Designing a nanobody against an anti-sigma factor antagonist

The target is an anti-sigma factor antagonist from FCB group bacteria, possibly a single domain of the protein. Its site is mostly helical, combining a nonpolar patch with several acidic side chains.

Target sequence: MEIKEHKEGNIIILEPNGRLDTNTSDEFEAKLVGLTDEEELRLVIDLIHVDYISSAGLRVLLMAAKKLKIMNGSIVLCSMSNHIKEVFDIAGFTPIFSIEHSRDKAIESLR

Starting nanobody: DVQLVESGGGLVQPGGSLRLSCAASESDFRDRSMAWYRQGPGEQRELVAVIFRKGRTVYADSVKGRFTISRDNAKNMVYLLMSNLRPEDTAVYYCNRAFTGPWGQGTQVTVSS

Backbone model:
Amino acid sequence: MEIKEHKEGNIIILEPNGRLDTNTSDEFEAKLVGLTDEEELRLVIDLIHVDYISSAGLRVLLMAAKKLKIMNGSIVLCSMSNHIKEVFDIAGFTPIFSIEHSRDKAIESLR
Amino acid sequence: DVQLVESGGGLVQPGGSLRLSCAASESDFRDRSMAWYRQGPGEQRELVAVIFRKGRTVYADSVKGRFTISRDNAKNMVYLLMSNLRPEDTAVYYCNRAFTGPWGQGTQVTVSS
Repeated sequence: MEIKEHKEGNIIILEPNGRLDTNTSDEFEAKLVGLTDEEELRLVIDLIHVDYISSAGLRVLLMAAKKLKIMNGSIVLCSMSNHIKEVFDIAGFTPIFSIEHSRDKAIESLR
Repeated sequence: DVQLVESGGGLVQPGGSLRLSCAASESDFRDRSMAWYRQGPGEQRELVAVIFRKGRTVYADSVKGRFTISRDNAKNMVYLLMSNLRPEDTAVYYCNRAFTGPWGQGTQVTVSS
């Protein structure tokens, strides 16, 4: 899976493209781990180009949110399509995450 | 690929101390952030302390001031020095990479009067 990365001050924006599933979640997780190893702990995950998330993908995001909180960091999700929002709602994960409508709002929430 | 072996647990009285050890397989150990986790009876596994690859540390609020995480990159070891132990510190303790990774068997710490 392609993951575009941008930096805005001390915030890293990741834009994965395609599916967060069993086949891609390990690569995405490795990217997040590498960022935390470099102490890049303020993350925006822009889901504008993500069309599917499996339970494996959700688990990576959940563990990232919990661990970043202890590390005094943050993760904000943004730009979910309606069906991705529905996956989060059905799984009961929506109240666990910081979710914004757009990348700009997600960045503002971390300032 | 990375094998993590925890040791040093045991039974200790409240107010006591223990030092846990974690032996990591070699390779890129010095390039990784490492962490201690714990899981108490009937509880979810929780992150306790992190040591970043360059040595900065972070702790859960429940253990700040009592626990110290450290590393020895030459020996591929991570340590958790636990002081002023309380019954609520009773748990199986696991070392892992700070974010995720395979789990070992852990080492049991029991704090009981």

Residues are numbered sequentially along each chain, not by an antibody scheme. All structures and binding changes here come from modelling each variant, not from measurement. Each round is compared with the reference, the best design so far, beginning with the starting nanobody.

1. What does S33H do in the binder's CDR1? Predicted binding is greatly reduced, and no reliable pose emerges. Ser33 makes two hydrogen bonds to the target's Asp37, one through its backbone, and a histidine ring may be too bulky for so close an approach.

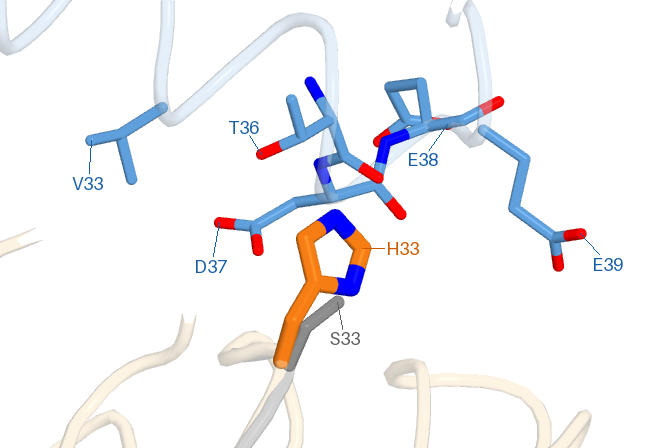
S33H overlaid on the earlier pose near target Thr36, Asp37 and Glu38, with the old side chain gray, the new one orange and target residues blue. Throughout, dashed lines are the polar contacts of just the one model drawn; a bond that most other predictions lack is treated as absent in the text.

2. How does S33P fare at the same position? The calculation strongly disfavors it and leaves its placement uncertain. Proline has neither a hydroxyl nor a backbone NH, and it constrains the loop, so it may disrupt the hydrogen bonding to the target's Asp37.

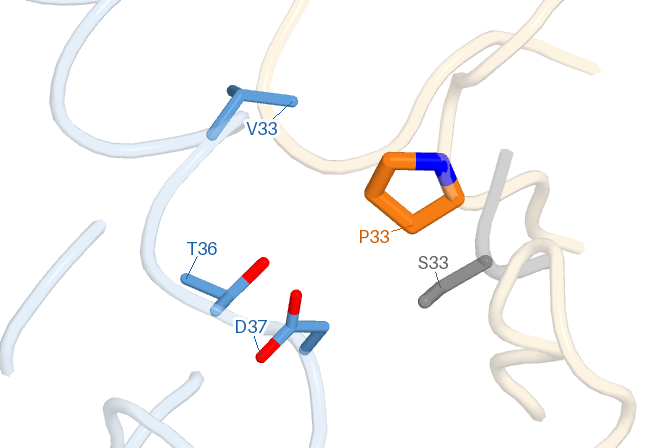
S33P beside target Val33, Thr36 and Asp37.

3. What follows from V58H in CDR2? The variant is predicted to bind much more weakly, with no dependable pose. Val58 rests against the target's Met71, a nonpolar contact that a larger, more polar ring plausibly crowds.

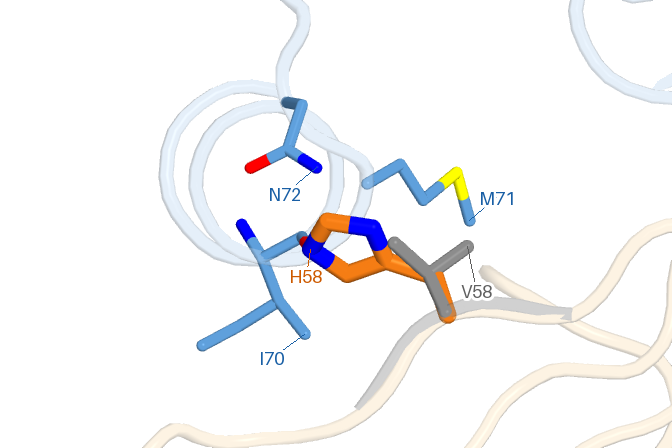
V58H overlaid on the earlier pose near target Ile70, Met71 and Asn72.

4. Does F52Y, one added hydroxyl in CDR2, matter? Predicted binding falls sharply, and the model cannot settle on a complex. Phe52 lies against the target's Glu39, Leu41 and Met71, where the hydroxyl may lack room or a partner.

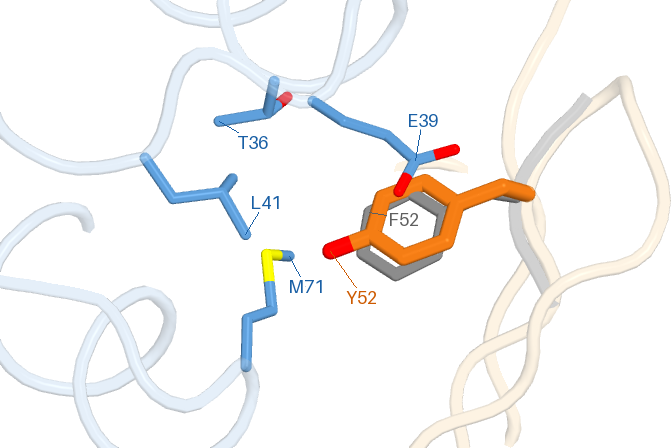
F52Y overlaid on the earlier pose near target Glu39, Leu41 and Met71.

5. What about R56F, also in CDR2? It is heavily disfavored by the calculation, and its pose is unreliable. Arg56 forms a salt bridge with the target's Glu39. Phenylalanine cannot supply that pairing, which probably contributes to the loss.

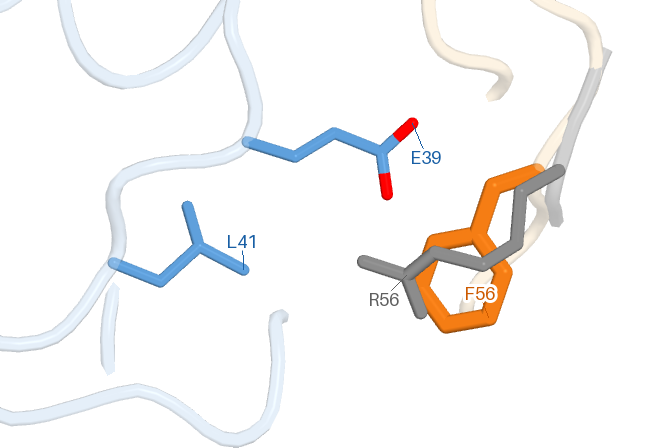
R56F overlaid on the earlier pose near target Glu39 and Leu41.

6. How does R53Y+R56K+T100A, spanning CDR2 and CDR3, compare? Predicted binding is far weaker, with no trustworthy pose. In the reference, Arg53 pairs with the target's Glu38 and bonds to its Asp37 backbone, Arg56 pairs with Glu39, and Thr100 hydrogen-bonds to Glu29. Lysine keeps a charge, but three polar contacts are altered together, so no single substitution can be blamed.

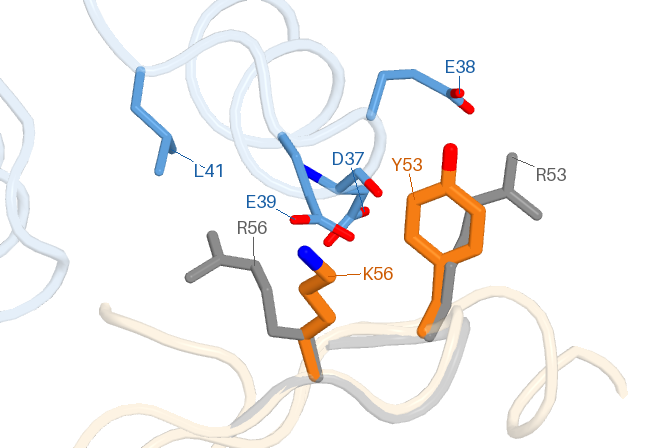
R53Y and R56K overlaid on the earlier pose near target Asp37, Glu38 and Glu39.

7. What happens with S33L+F52L+R56Y? The calculation disfavors it by a wide margin and finds no convincing pose. It removes the serine hydroxyl by the target's Asp37, the ring against Leu41 and Met71, and the charge facing Glu39. Any of these changes could contribute.

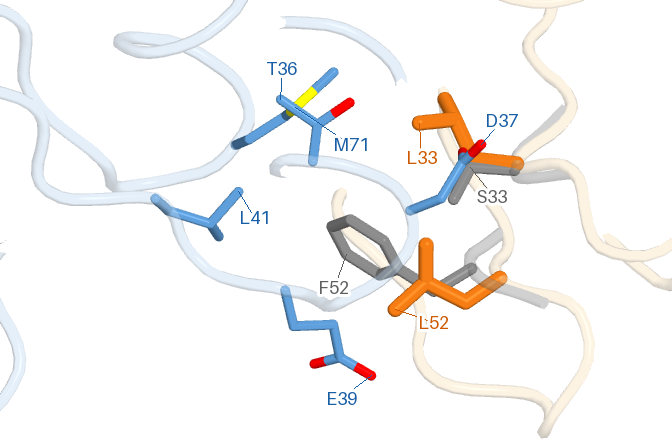
F52L and S33L overlaid on the earlier pose near target Asp37, Leu41 and Met71.

8. And S33G+F52Y+F99W, which touches all three CDRs? Much weaker binding is predicted, again without a secure pose. Phe99 nestles among the target's Leu32, Val33, Thr36, Ala64 and Lys67, where tryptophan might not fit. However, F52Y is damaging alone, so the other two substitutions cannot be judged.

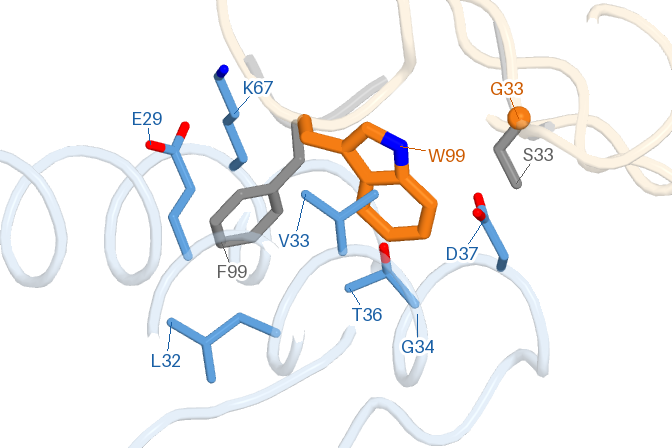
F99W and S33G overlaid on the earlier pose near target Leu32, Val33, Asp37 and Lys67.

9. Where does R32H+V58A+A98P lead? Predicted binding is improved, and this becomes the reference. His32 hydrogen-bonds to the target's Asp37 in place of arginine's salt bridge, and Ala58 still contacts Met71. Ala98 only grazes Lys67 and Met71, whereas Pro98 sits against Thr36 and may stiffen CDR3. The binder's Phe52 also reaches Thr36 and its Arg56 bonds to the Met71 backbone, while Phe99 loses Val33. The gain belongs to the three substitutions together.

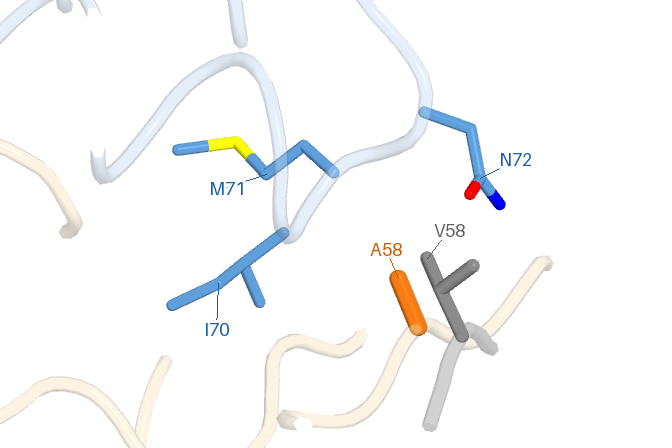
V58A beside target Ile70, Met71 and Asn72.

10. What does G101K do in CDR3? The variant is predicted to bind more tightly and becomes the reference. Gly101 has no lasting target contact, but Lys101 forms a salt bridge with the target's Asp26, the likely source of the gain. The binder's framework Tyr37 also settles against the target's Lys67.

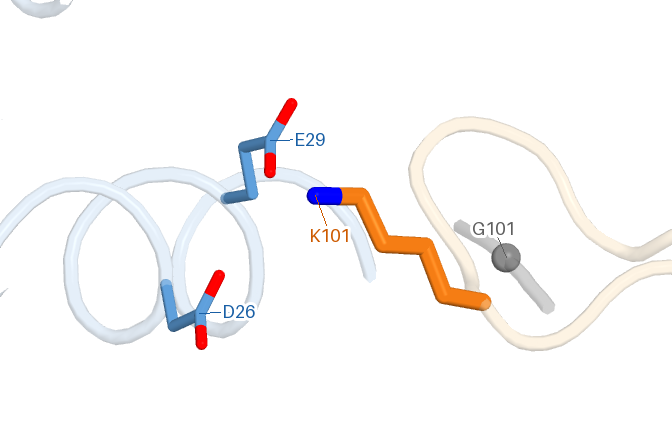
G101K beside target Asp26 and Glu29.

11. How does R53N in CDR2 compare? Predicted binding is reduced, so the reference stands. Asparagine keeps the hydrogen bond to the target's Asp37 backbone but loses arginine's packing there and its salt bridge to Glu38. The binder's Tyr37 also slips off Lys67. These losses may together explain the drop in this design.

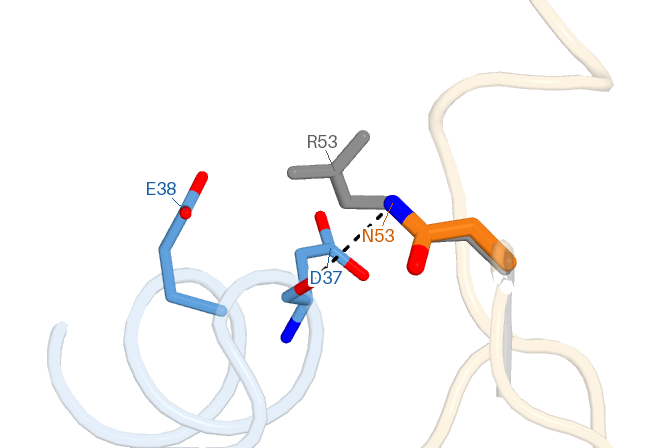
R53N beside target Asp37 and Glu38.

12. What comes of T100R in CDR3? It is favored by the calculation and carried forward. In this reference Thr100 only brushes the target's Val33, as does the new arginine, so its own contacts do not explain the gain. Elsewhere, the binder's Ser33 gains a hydrogen bond to the Thr36 backbone and its Leu47 reaches Met71, suggesting an indirect effect.

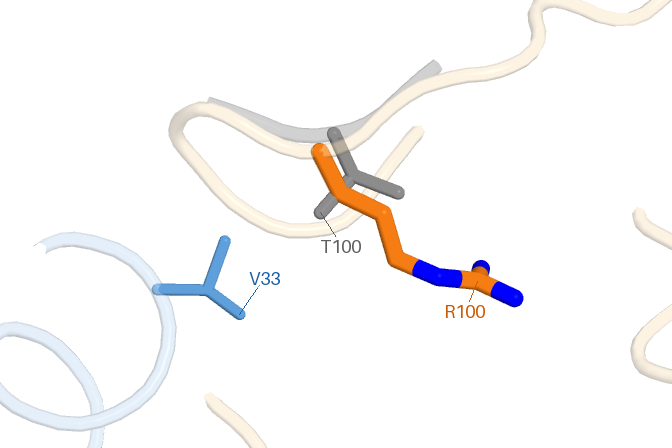
T100R beside target Val33.

13. What is the effect of D31K+S33A+R53S? Predicted binding is essentially unchanged, and the reference stays. Lys31, like Asp31, hardly meets the target's Asp37. Ala33 keeps its backbone bond to Asp37 but loses the bond to Thr36, while Ser53 gives up the Glu38 salt bridge and only skims Asp37. Unlike round 11, losing Arg53 has no evident cost, perhaps because the surrounding sequence differs.

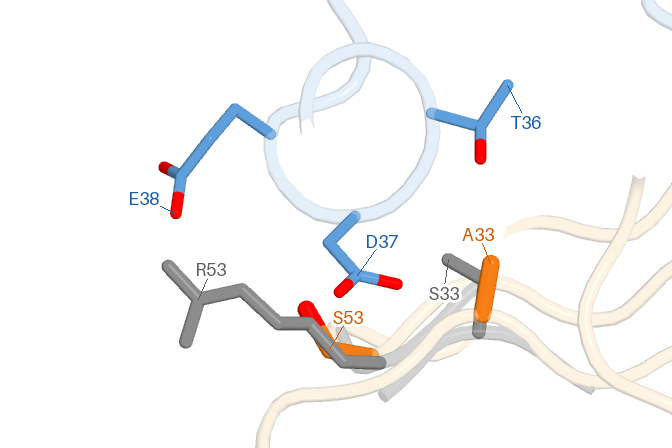
S33A and R53S beside target Thr36, Asp37 and Glu38.

14. What does D31K do alone in CDR1? The calculation shows no real preference, so it is not kept. Both side chains make only glancing contact with the target's Asp37, probably too little for the charge reversal to matter.

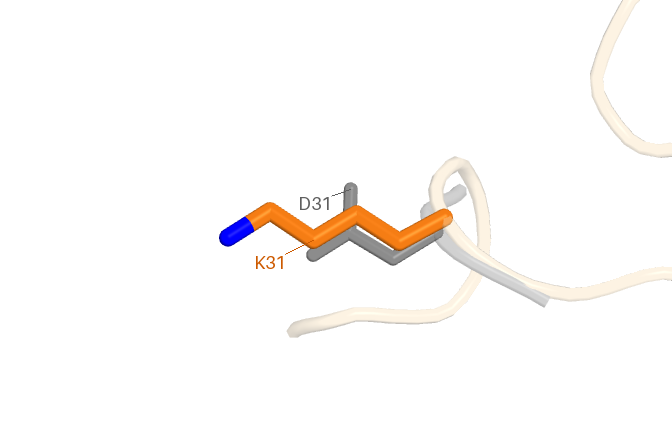
D31K, with no target residue close enough to be drawn.

15. How does R56I+Y59W+R97N fare across CDR2 and CDR3? It is predicted to bind far more weakly, and its pose is uncertain. In the reference, Arg56 engages the target's Glu39 and Met71 backbone, while Arg97 lies on Val33 and pairs with Asp37. The binder's Tyr59 scarcely reaches the target's Ile70. Losing two salt bridges is a plausible cause, though neither loss is isolated here.

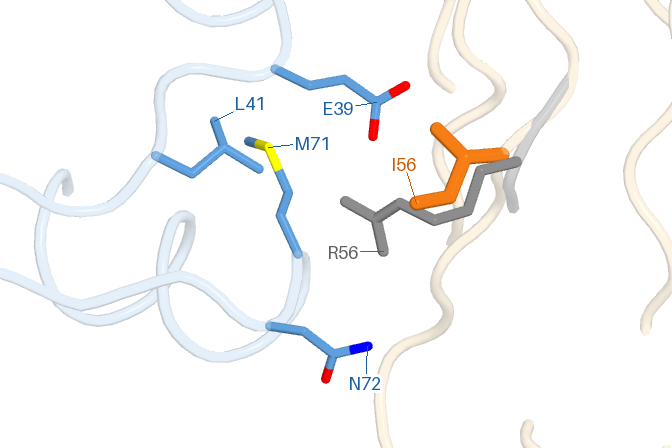
R56I overlaid on the earlier pose near target Glu39, Leu41 and Met71.

16. What about Y59R+R97Q+F99E? Predicted binding drops steeply, with no credible pose. The binder's Tyr59 is peripheral, but glutamine removes Arg97's charge beside the target's Asp37, and glutamate puts an acid where Phe99 contacts Leu32, Ala64, Lys67 and Met71. Both changes look costly, though their effects cannot be separated.

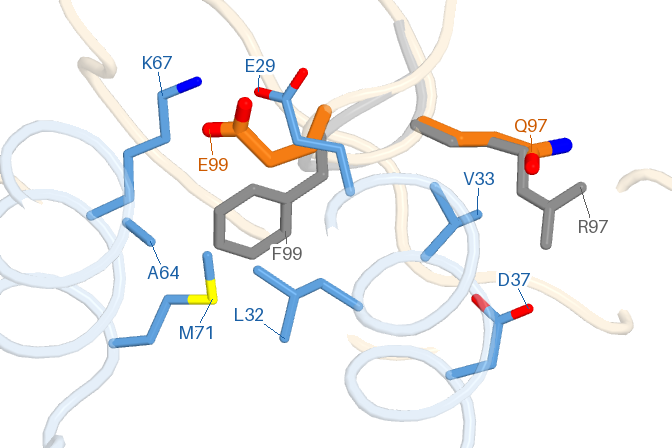
F99E and R97Q overlaid on the earlier pose near target Leu32, Asp37, Ala64 and Met71.

17. What does S33A do by itself? Predicted binding stays about level, and the reference is retained. Alanine loses the hydrogen bond to the target's Thr36 backbone but keeps its own backbone bond to Asp37, while the binder's Arg56 gains packing on Glu39. Set beside histidine and proline, this suggests that small size and an ordinary backbone matter more than the hydroxyl.

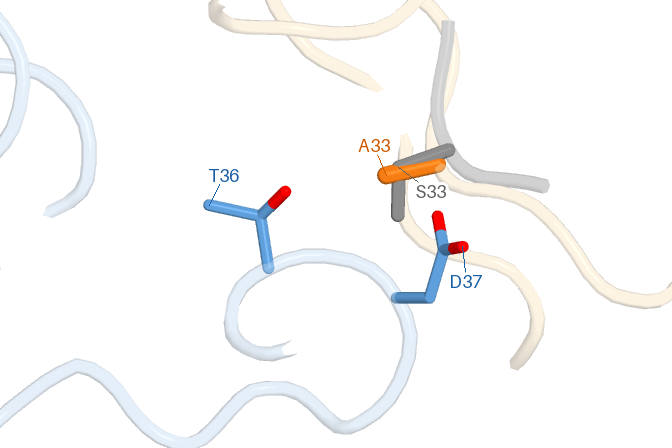
S33A beside target Thr36 and Asp37.

The best design comes from round 12 and carries R32H+V58A+A98P+T100R+G101K. It is predicted to bind far more tightly than the starting nanobody, and its interface is modelled with confidence.

Final nanobody: DVQLVESGGGLVQPGGSLRLSCAASESDFRDHSMAWYRQGPGEQRELVAVIFRKGRTAYADSVKGRFTISRDNAKNMVYLLMSNLRPEDTAVYYCNRPFRKPWGQGTQVTVSS

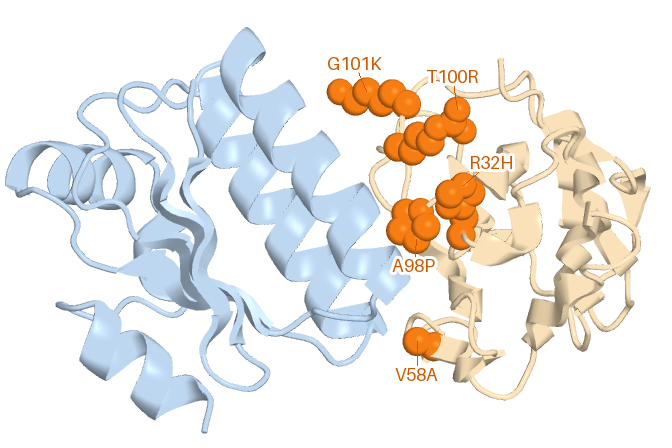
The whole final complex, with the target pale blue, the binder pale orange and side chains that differ from the start as orange spheres.

What does this target want from a binder? The predictions favor nonpolar cover for its Met71 and nearby residues, supplied by the binder's Leu47, Val50, Phe52, Phe99 and a small side chain at 58. They also favor positive charges placed to meet the target's acids: Lys101 by Asp26 and Glu29, Arg56 by Glu39, and Arg97 by Asp37, although Arg97 is never tested alone. Arg53, facing Glu38, helps in one design but seems dispensable in another.

On the binder, the calculation prefers serine or alanine at 33, arginine over threonine at 100, and His32, Ala58 and Pro98 as a set. Added charge at the peripheral position 31 brings no predicted benefit. The predictions argue against histidine or proline at 33, histidine at 58, tyrosine at 52 and phenylalanine at 56, and, less certainly, against replacing Arg97 or Phe99.